The target is nitrogen fixation protein NifHD.

Target sequence: MIEIKAIIRREKVELVKQKLSEQGFAGLTHWHVMGRGKQKGVVIDGFCYDELPKEMIYIVVHDEDKTAVVTTIINMSKTSPKGKAGDGRIFVNHIDEGYTISTQLL

Starting nanobody, numbered sequentially along its chain: QVQLVESGGGLVQAGDSLRLSCAASGRIFIIRAIAWFRQAPGKEREFVAAIYWFDDKTYYADSVRGRFTISKDNAKNTVNLRMNSLKSEDTAIYYCAAIRLGTSSNPEDPSDYNYWGQGTQVTVSS

A model of the two together, with the target as the first chain:
């Protein structure tokens, strides 16, 4: 199994989630992060803010589905045909072991 | 829902070449891999070749390696099997099949395939 961590623009999260769900990848977790990229921050009223709000998407998939999921996230997260700075980054790692905490509770 | 339609079967002589096509339609964005299987009379269905939809990795049965080539045409959503140096033992019904994303699967196991075409006959005379 592999884990995929994607840091993307918050406004792209729902599109990414929807497309992954249509492909059969319903299980994911996401949370708010603040990112400092290579770009300079934003200037508001003369103050520079060098971190921007982003969203982390975390998903675990079978190894043979890696390329499908990575490609989907890239295509749904781009803000231009080739992408732009700030569109995000994706990290892929192998997972040795994973356990589901499951109960038959309703 | 994915539909698969084979074409290109026929009668040929040993040593000839033939090209099979599998047209995929419907929800093709859910496909992990497309494969060709074949079934000779009185035999079980056997794996021939597979191609992964998103990264174009290919796999071949040992009996066809070096003679057959599987490829994908993204513009037409078709998977092609070019069969060279055909032998009489290649005579079979050839089936196109697809595995969906998000499942554990063995690309050589026909029981792991979710969608099947109706098949096309290939006959190689000696």
């Amino acid at each position: 199994m592999i884990e995929i961590k994607a840091i993307i623009r918050r406004e792209k999260v729902e599109l990414v989630k929807q497309k992954l769900s249509e492909q059969g990848f319903a299980g994911l977790t996401h949370w708010h992060v603040m990112g400092r990229g290579k770009q300079k921050g934003v200037v508001i009223d003369g103050f520079c803010y060098d971190e921007l709000p982003k969203e982390m998407i975390y998903i675990v998939v079978h190894d043979e589905d890696k390329t499908a999921v990575v490609t989907t996230i890239i295509n749904m997260s781009k803000t231009s045909p080739k992408g732009k700075a700030g569109d995000g980054r994706i990290f892929v790692n192998h997972i040795d072991e994973g356990y589901t905490i499951s109960t038959q509770l309703l | 829902q994915v539909q698969l339609v084979e074409s290109g079967g026929g009668l040929v002589q040993a040593g000839d070449s033939l090209r099979l096509s599998c047209a995929a339609s419907g929800r093709i964005f859910i496909i992990r891999a497309i494969a060709w299987f074949r079934q000779a009379p009185g035999k079980e269905r056997e794996f021939v070749a597979a191609i992964y939809w998103f990264d174009d990795k290919t796999y071949y049965a040992d009996s066809v390696r070096g003679r057959f080539t599987i490829s994908k045409d993204n513009a037409k959503n078709t998977v092609n099997l070019r069969m060279n140096s055909l032998k009489s033992e290649d005579t079979a019904i050839y089936y196109c099949a697809a595995i969906r994303l998000g499942t554990s699967s063995n690309p050589e196991d026909p029981s792991d395939y979710n969608y099947w075409g109706q098949g096309t006959q290939v006959t190689v005379s000696s």

Every structure and binding outcome here comes from prediction, and none has been measured.

How, does R32K change binding to the target? It erodes predicted binding. In the binder's CDR1 loop, R32 rests against target E64 and forms salt bridges with target E64 and D65. Lysine keeps the charge, yet the mutant cannot be placed reliably. Arginine's broader tip may span these neighbouring acids better. The starting design stays.

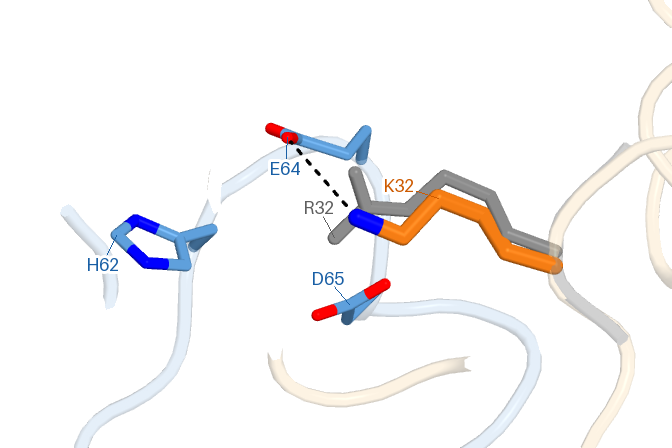
R32K beside target H62, E64 and D65, with the old side chain gray, the new one orange and target residues blue. These views use one predicted model apiece and draw its polar contacts as dashes; some don't hold up in repeat predictions, and the text doesn't count them.

True or false: the F54Y+T103Q mutant binds less tightly than the starting design. False; it is predicted to bind more tightly. In CDR2, Y54 keeps phenylalanine's packing against target T67 and A68 and adds a hydrogen bond to target Q23. In CDR3, position 103 only grazes the target before and after. The tyrosine hydroxyl is a plausible cause, but neither mutation is tested alone. Both carry forward.

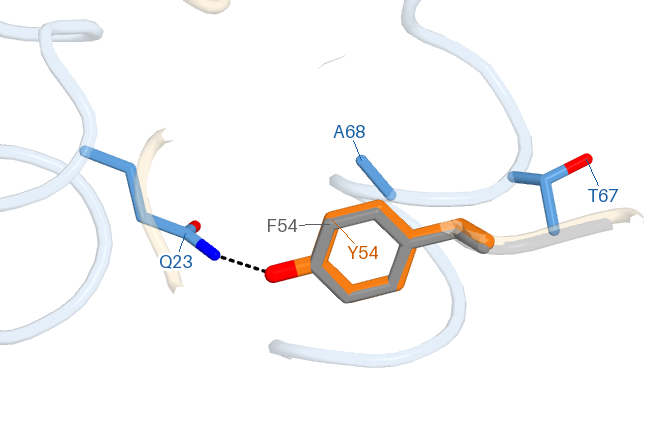
F54Y with target Q23, T67 and A68.

Does F29L+Y54F help or hurt? It hurts predicted binding badly and is discarded. The binder's F29 lies against target E22 and Q23, and its backbone hydrogen-bonds to Q23. Leucine removes that ring, while Y54F removes the hydroxyl that reaches the same glutamine. No dependable binding arrangement emerges, and either mutation could be responsible.

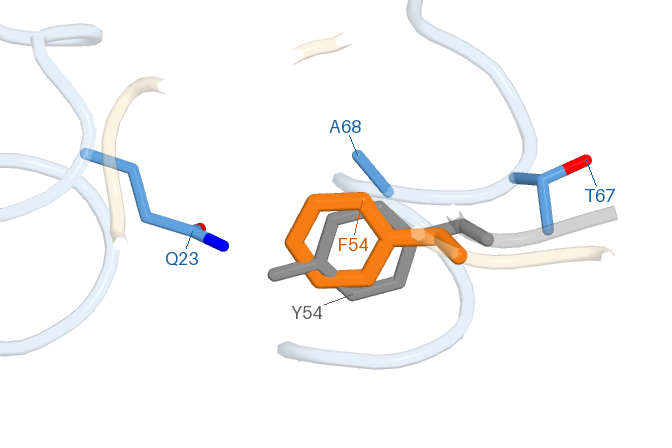
Y54F with target Q23, T67 and A68.

How does R32N+G102R+Q103H+S105H affect the thermodynamic favourability of binding? It goes down sharply in the prediction, so the mutant is dropped. Asparagine cannot reproduce the salt bridge from binder R32 to target D65, and a bulky arginine replaces G102, whose backbone bonds to that same acid. Binder Q103 and S105 only skim the surface. Lost charge pairing or crowding could explain the result, but the mutant's placement is too uncertain to tell.

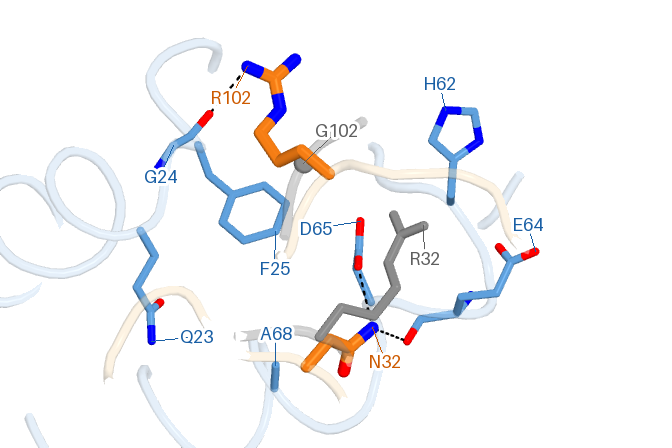
G102R and R32N with target Q23, G24, F25, H62, E64, D65 and A68.

Can S104R+N106D be regarded as beneficial for engaging the target? No, it is predicted to be inconsequential. In CDR3, R104 leans on target H62, which serine only brushes, while position 106 makes no lasting contact in either form. Extra contact at this edge seems to add little, and the pair is not kept.

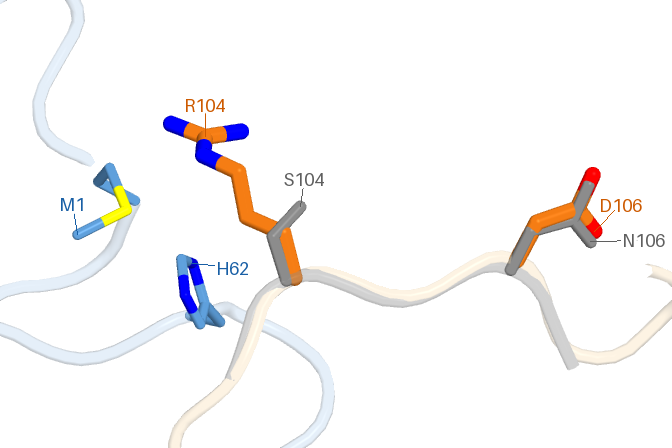
S104R and N106D with target M1 and H62.

Briefly, what does L101P do to binding? It severely erodes predicted binding and is rejected. The binder's L101 nestles among target Q23, F25, D65 and A68, linking the two stretches of chain that form the site. With proline, no convincing complex is modelled. Its short ring probably cannot fill that space and may also distort CDR3.

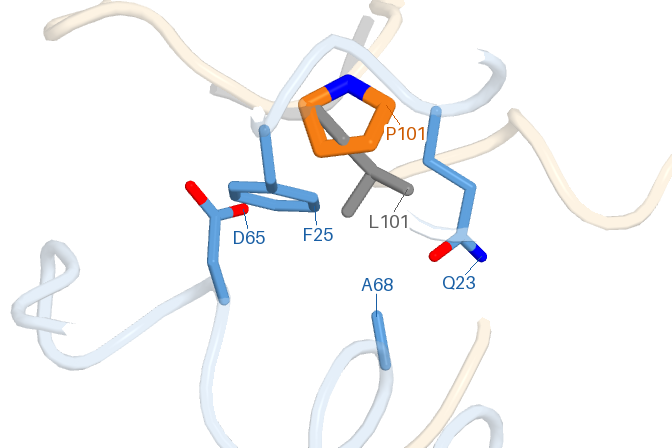
L101P with target Q23, F25, D65 and A68.

True or false: the G102N mutant binds less tightly than the best design so far. False; its modelled binding is tighter. N102 preserves glycine's backbone hydrogen bond to target D65, while its side chain bonds to the backbone of target G24 and rests on target F25. A small amide appears well suited to this target loop. G102N joins F54Y+T103Q in the best design so far.

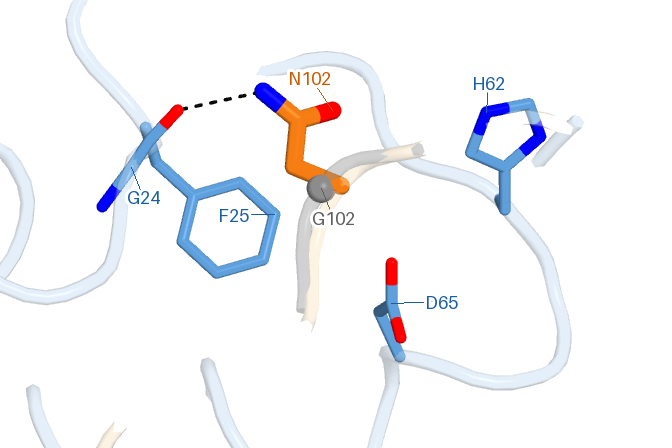
G102N with target G24, F25, H62 and D65.

Does L101I help or hurt? It hurts greatly, according to the prediction. Isoleucine still meets target Q23, F25 and D65 but loses leucine's contact with A68, while binder Y54 gains one with target T71. Isoleucine is as large and hydrophobic as leucine but branches nearer the backbone, which suggests that shape matters here. Leucine stays.

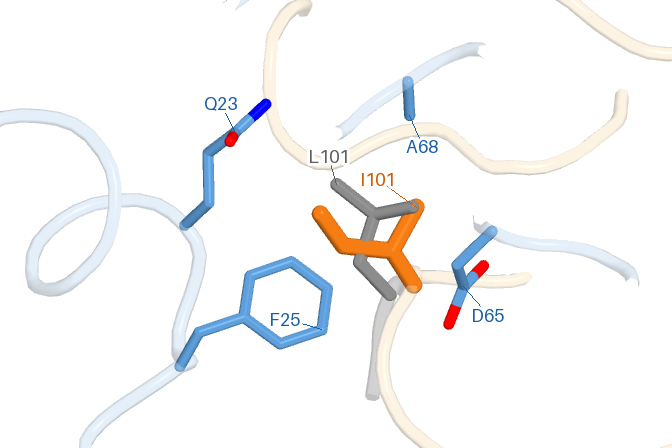
L101I with target Q23, F25, D65 and A68.

How is the favourability of binding affected by R32K, now made in the best design so far? It is predicted to go down. K32 retains arginine's packing on target E64 and its salt bridges to target E64 and D65, so the contacts do not explain the decline. Charge alone seems insufficient, and arginine is retained.

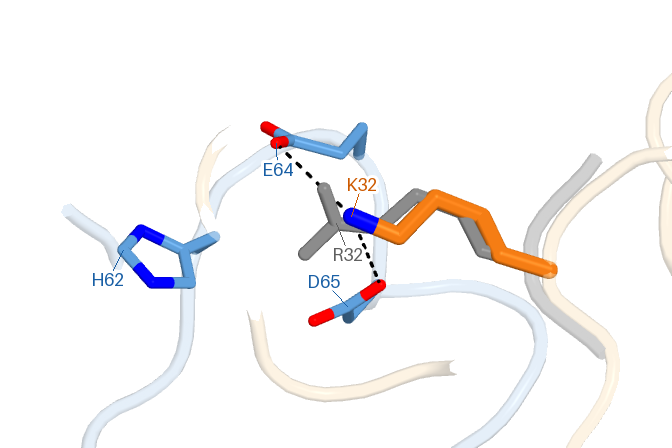
R32K with target H62, E64 and D65.

Is Y54N+L101P beneficial for engaging the target? No, it is computed to be highly detrimental and is set aside. The binder gives up both the tyrosine that meets target Q23, T67 and A68 and the leucine beside target F25, and it finds no trustworthy position. L101P alone already causes a large predicted loss, so this says little about Y54N.

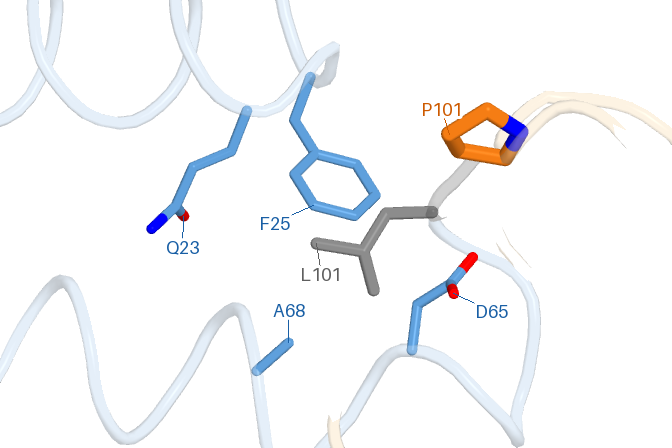
L101P with target Q23, F25, D65 and A68.

In short, how does R32A+Y52F+Y54W+Q103M change binding? It erodes predicted binding heavily, and none of it is kept. Alanine cannot form R32's salt bridges, phenylalanine lacks the hydroxyl that links binder Y52 to target E64, and tryptophan replaces Y54 with a larger ring system. Binder Q103 merely brushes target H62. With no reliable structure for the mutant, these effects cannot be separated.

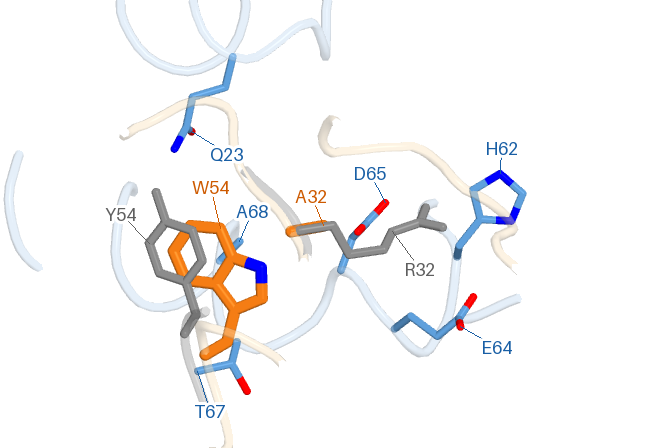
Y54W and R32A, laid onto the earlier design's pose, with target Q23, H62, E64, D65, T67 and A68.

True or false: the R32H mutant binds less tightly than the best design so far. True, it is expected to bind far less tightly. The modelled complex is uncertain, but histidine is shorter than arginine and mostly uncharged at neutral pH, so it probably pairs poorly with target E64 and D65. The binder keeps R32.

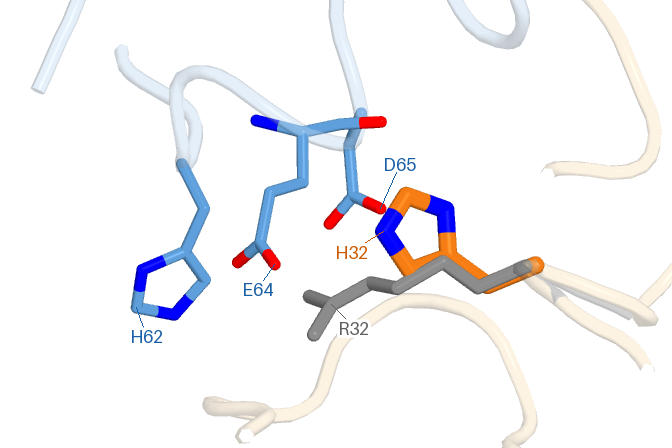
R32H, laid onto the earlier design's pose, with target H62, E64 and D65.

Does L101N help or hurt? It hurts modelled binding severely and is discarded. Asparagine bonds to the backbone of target Q23 and still touches target F25, but loses leucine's packing against Q23, D65 and A68. Binder F29 also loses its contact with target E22 and its backbone bond to Q23. A new hydrogen bond apparently cannot make up for a well-fitted hydrophobic side chain.

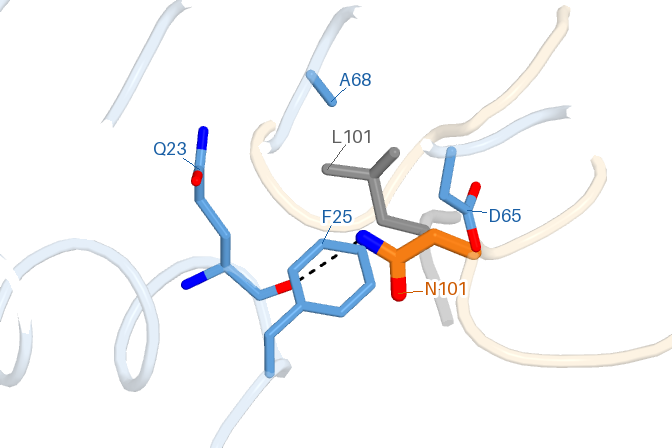
L101N with target Q23, F25, D65 and A68.

What happens to the thermodynamic favourability of binding with R27Q+Y52F+Y54V+L101K? Its predicted value falls steeply, and the mutant is dropped. The mutations replace binder R27, which bonds to the backbone of target E22, along with the tyrosines that bond to target E64 and Q23. They also put a charge in leucine's snug position. No credible placement results, and no single mutation can be blamed.

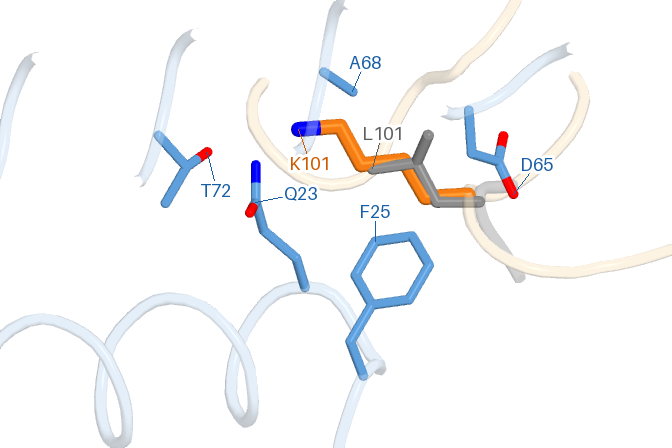
L101K, laid onto the earlier design's pose, with target Q23, F25, D65, A68 and T72.

Can R27E+Y52S+Y54H+N102G be considered beneficial? No, it is predicted to be very detrimental and is rejected. N102G removes the side chain that reaches target G24 and F25, undoing an earlier gain. The other mutations reverse the charge near target E22 and replace the binder's hydrogen-bonding tyrosines. Any of these may contribute, and where the mutant would sit is unclear.

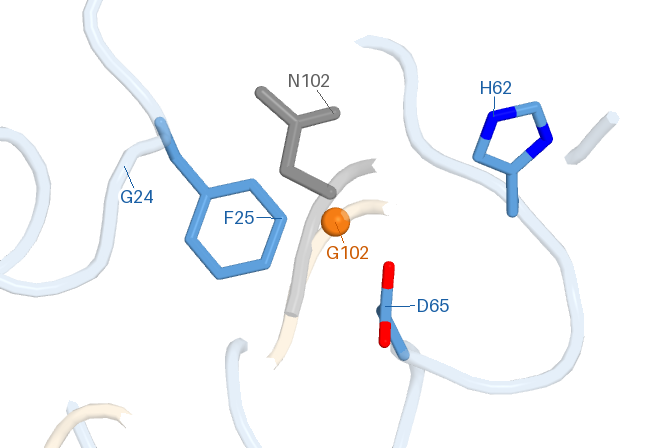
N102G with target G24, F25, H62 and D65.

How, does D55S+R100K+S104R+S105G change binding? It boosts predicted binding, and all of it is kept. Binder S55 lies against target T67 just as aspartate does, position 104 still only grazes target H62, and positions 100 and 105 make no persistent contact. The contacts do not explain the gain. A more positive binder may suit this acidic patch, but no mutation is isolated.

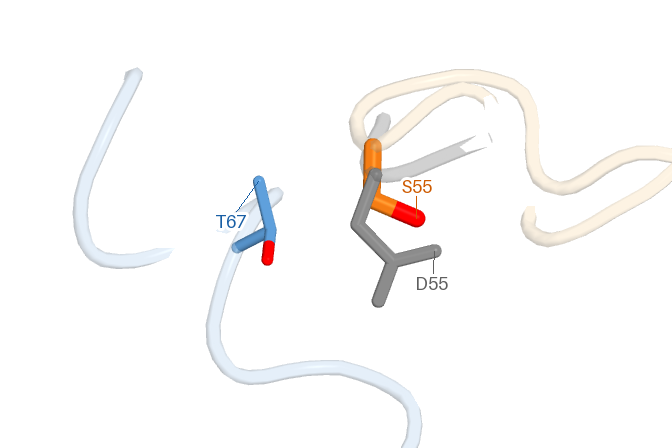
D55S with target T67.

The best design overall carries F54Y+D55S+R100K+G102N+T103Q+S104R+S105G. It is predicted to bind far better than the start, with moderate confidence in the modelled interface.

Final sequence: QVQLVESGGGLVQAGDSLRLSCAASGRIFIIRAIAWFRQAPGKEREFVAAIYWYSDKTYYADSVRGRFTISKDNAKNTVNLRMNSLKSEDTAIYYCAAIKLNQRGNPEDPSDYNYWGQGTQVTVSS

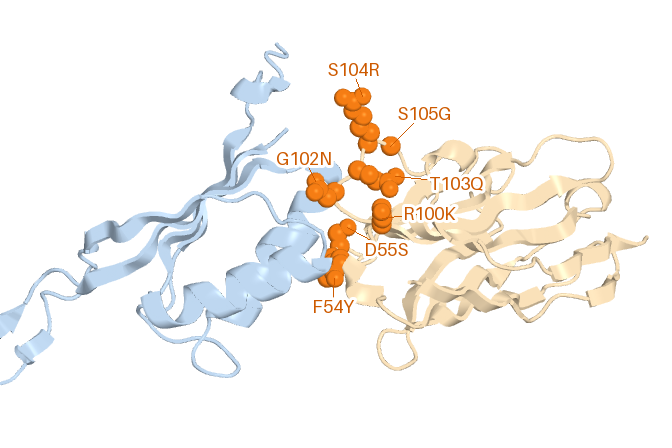
The whole final complex, with the target pale blue, the binder pale orange and side chains that differ from the start as orange spheres.

The predictions favour a binder anchored by leucine at 101, fitted among target Q23, F25, D65 and A68, and arginine at 32, facing target E64 and D65. They also favour asparagine at 102, which reaches target G24 and F25 while keeping the backbone bond to D65. Tyrosine at 54 combines packing on target T67 and A68 with a hydrogen bond to Q23, though its benefit is seen only alongside another mutation. Binder R27, F29 and Y52 complete the interface at target E22, Q23 and E64 and seem worth keeping, although none is tested alone.

The predictions argue against proline, isoleucine or asparagine at 101 and against lysine or histidine at 32, so even conservative swaps at these anchors are risky. There appears to be more freedom at binder positions 55, 100 and 103 to 106, where a shift toward positive charge may help.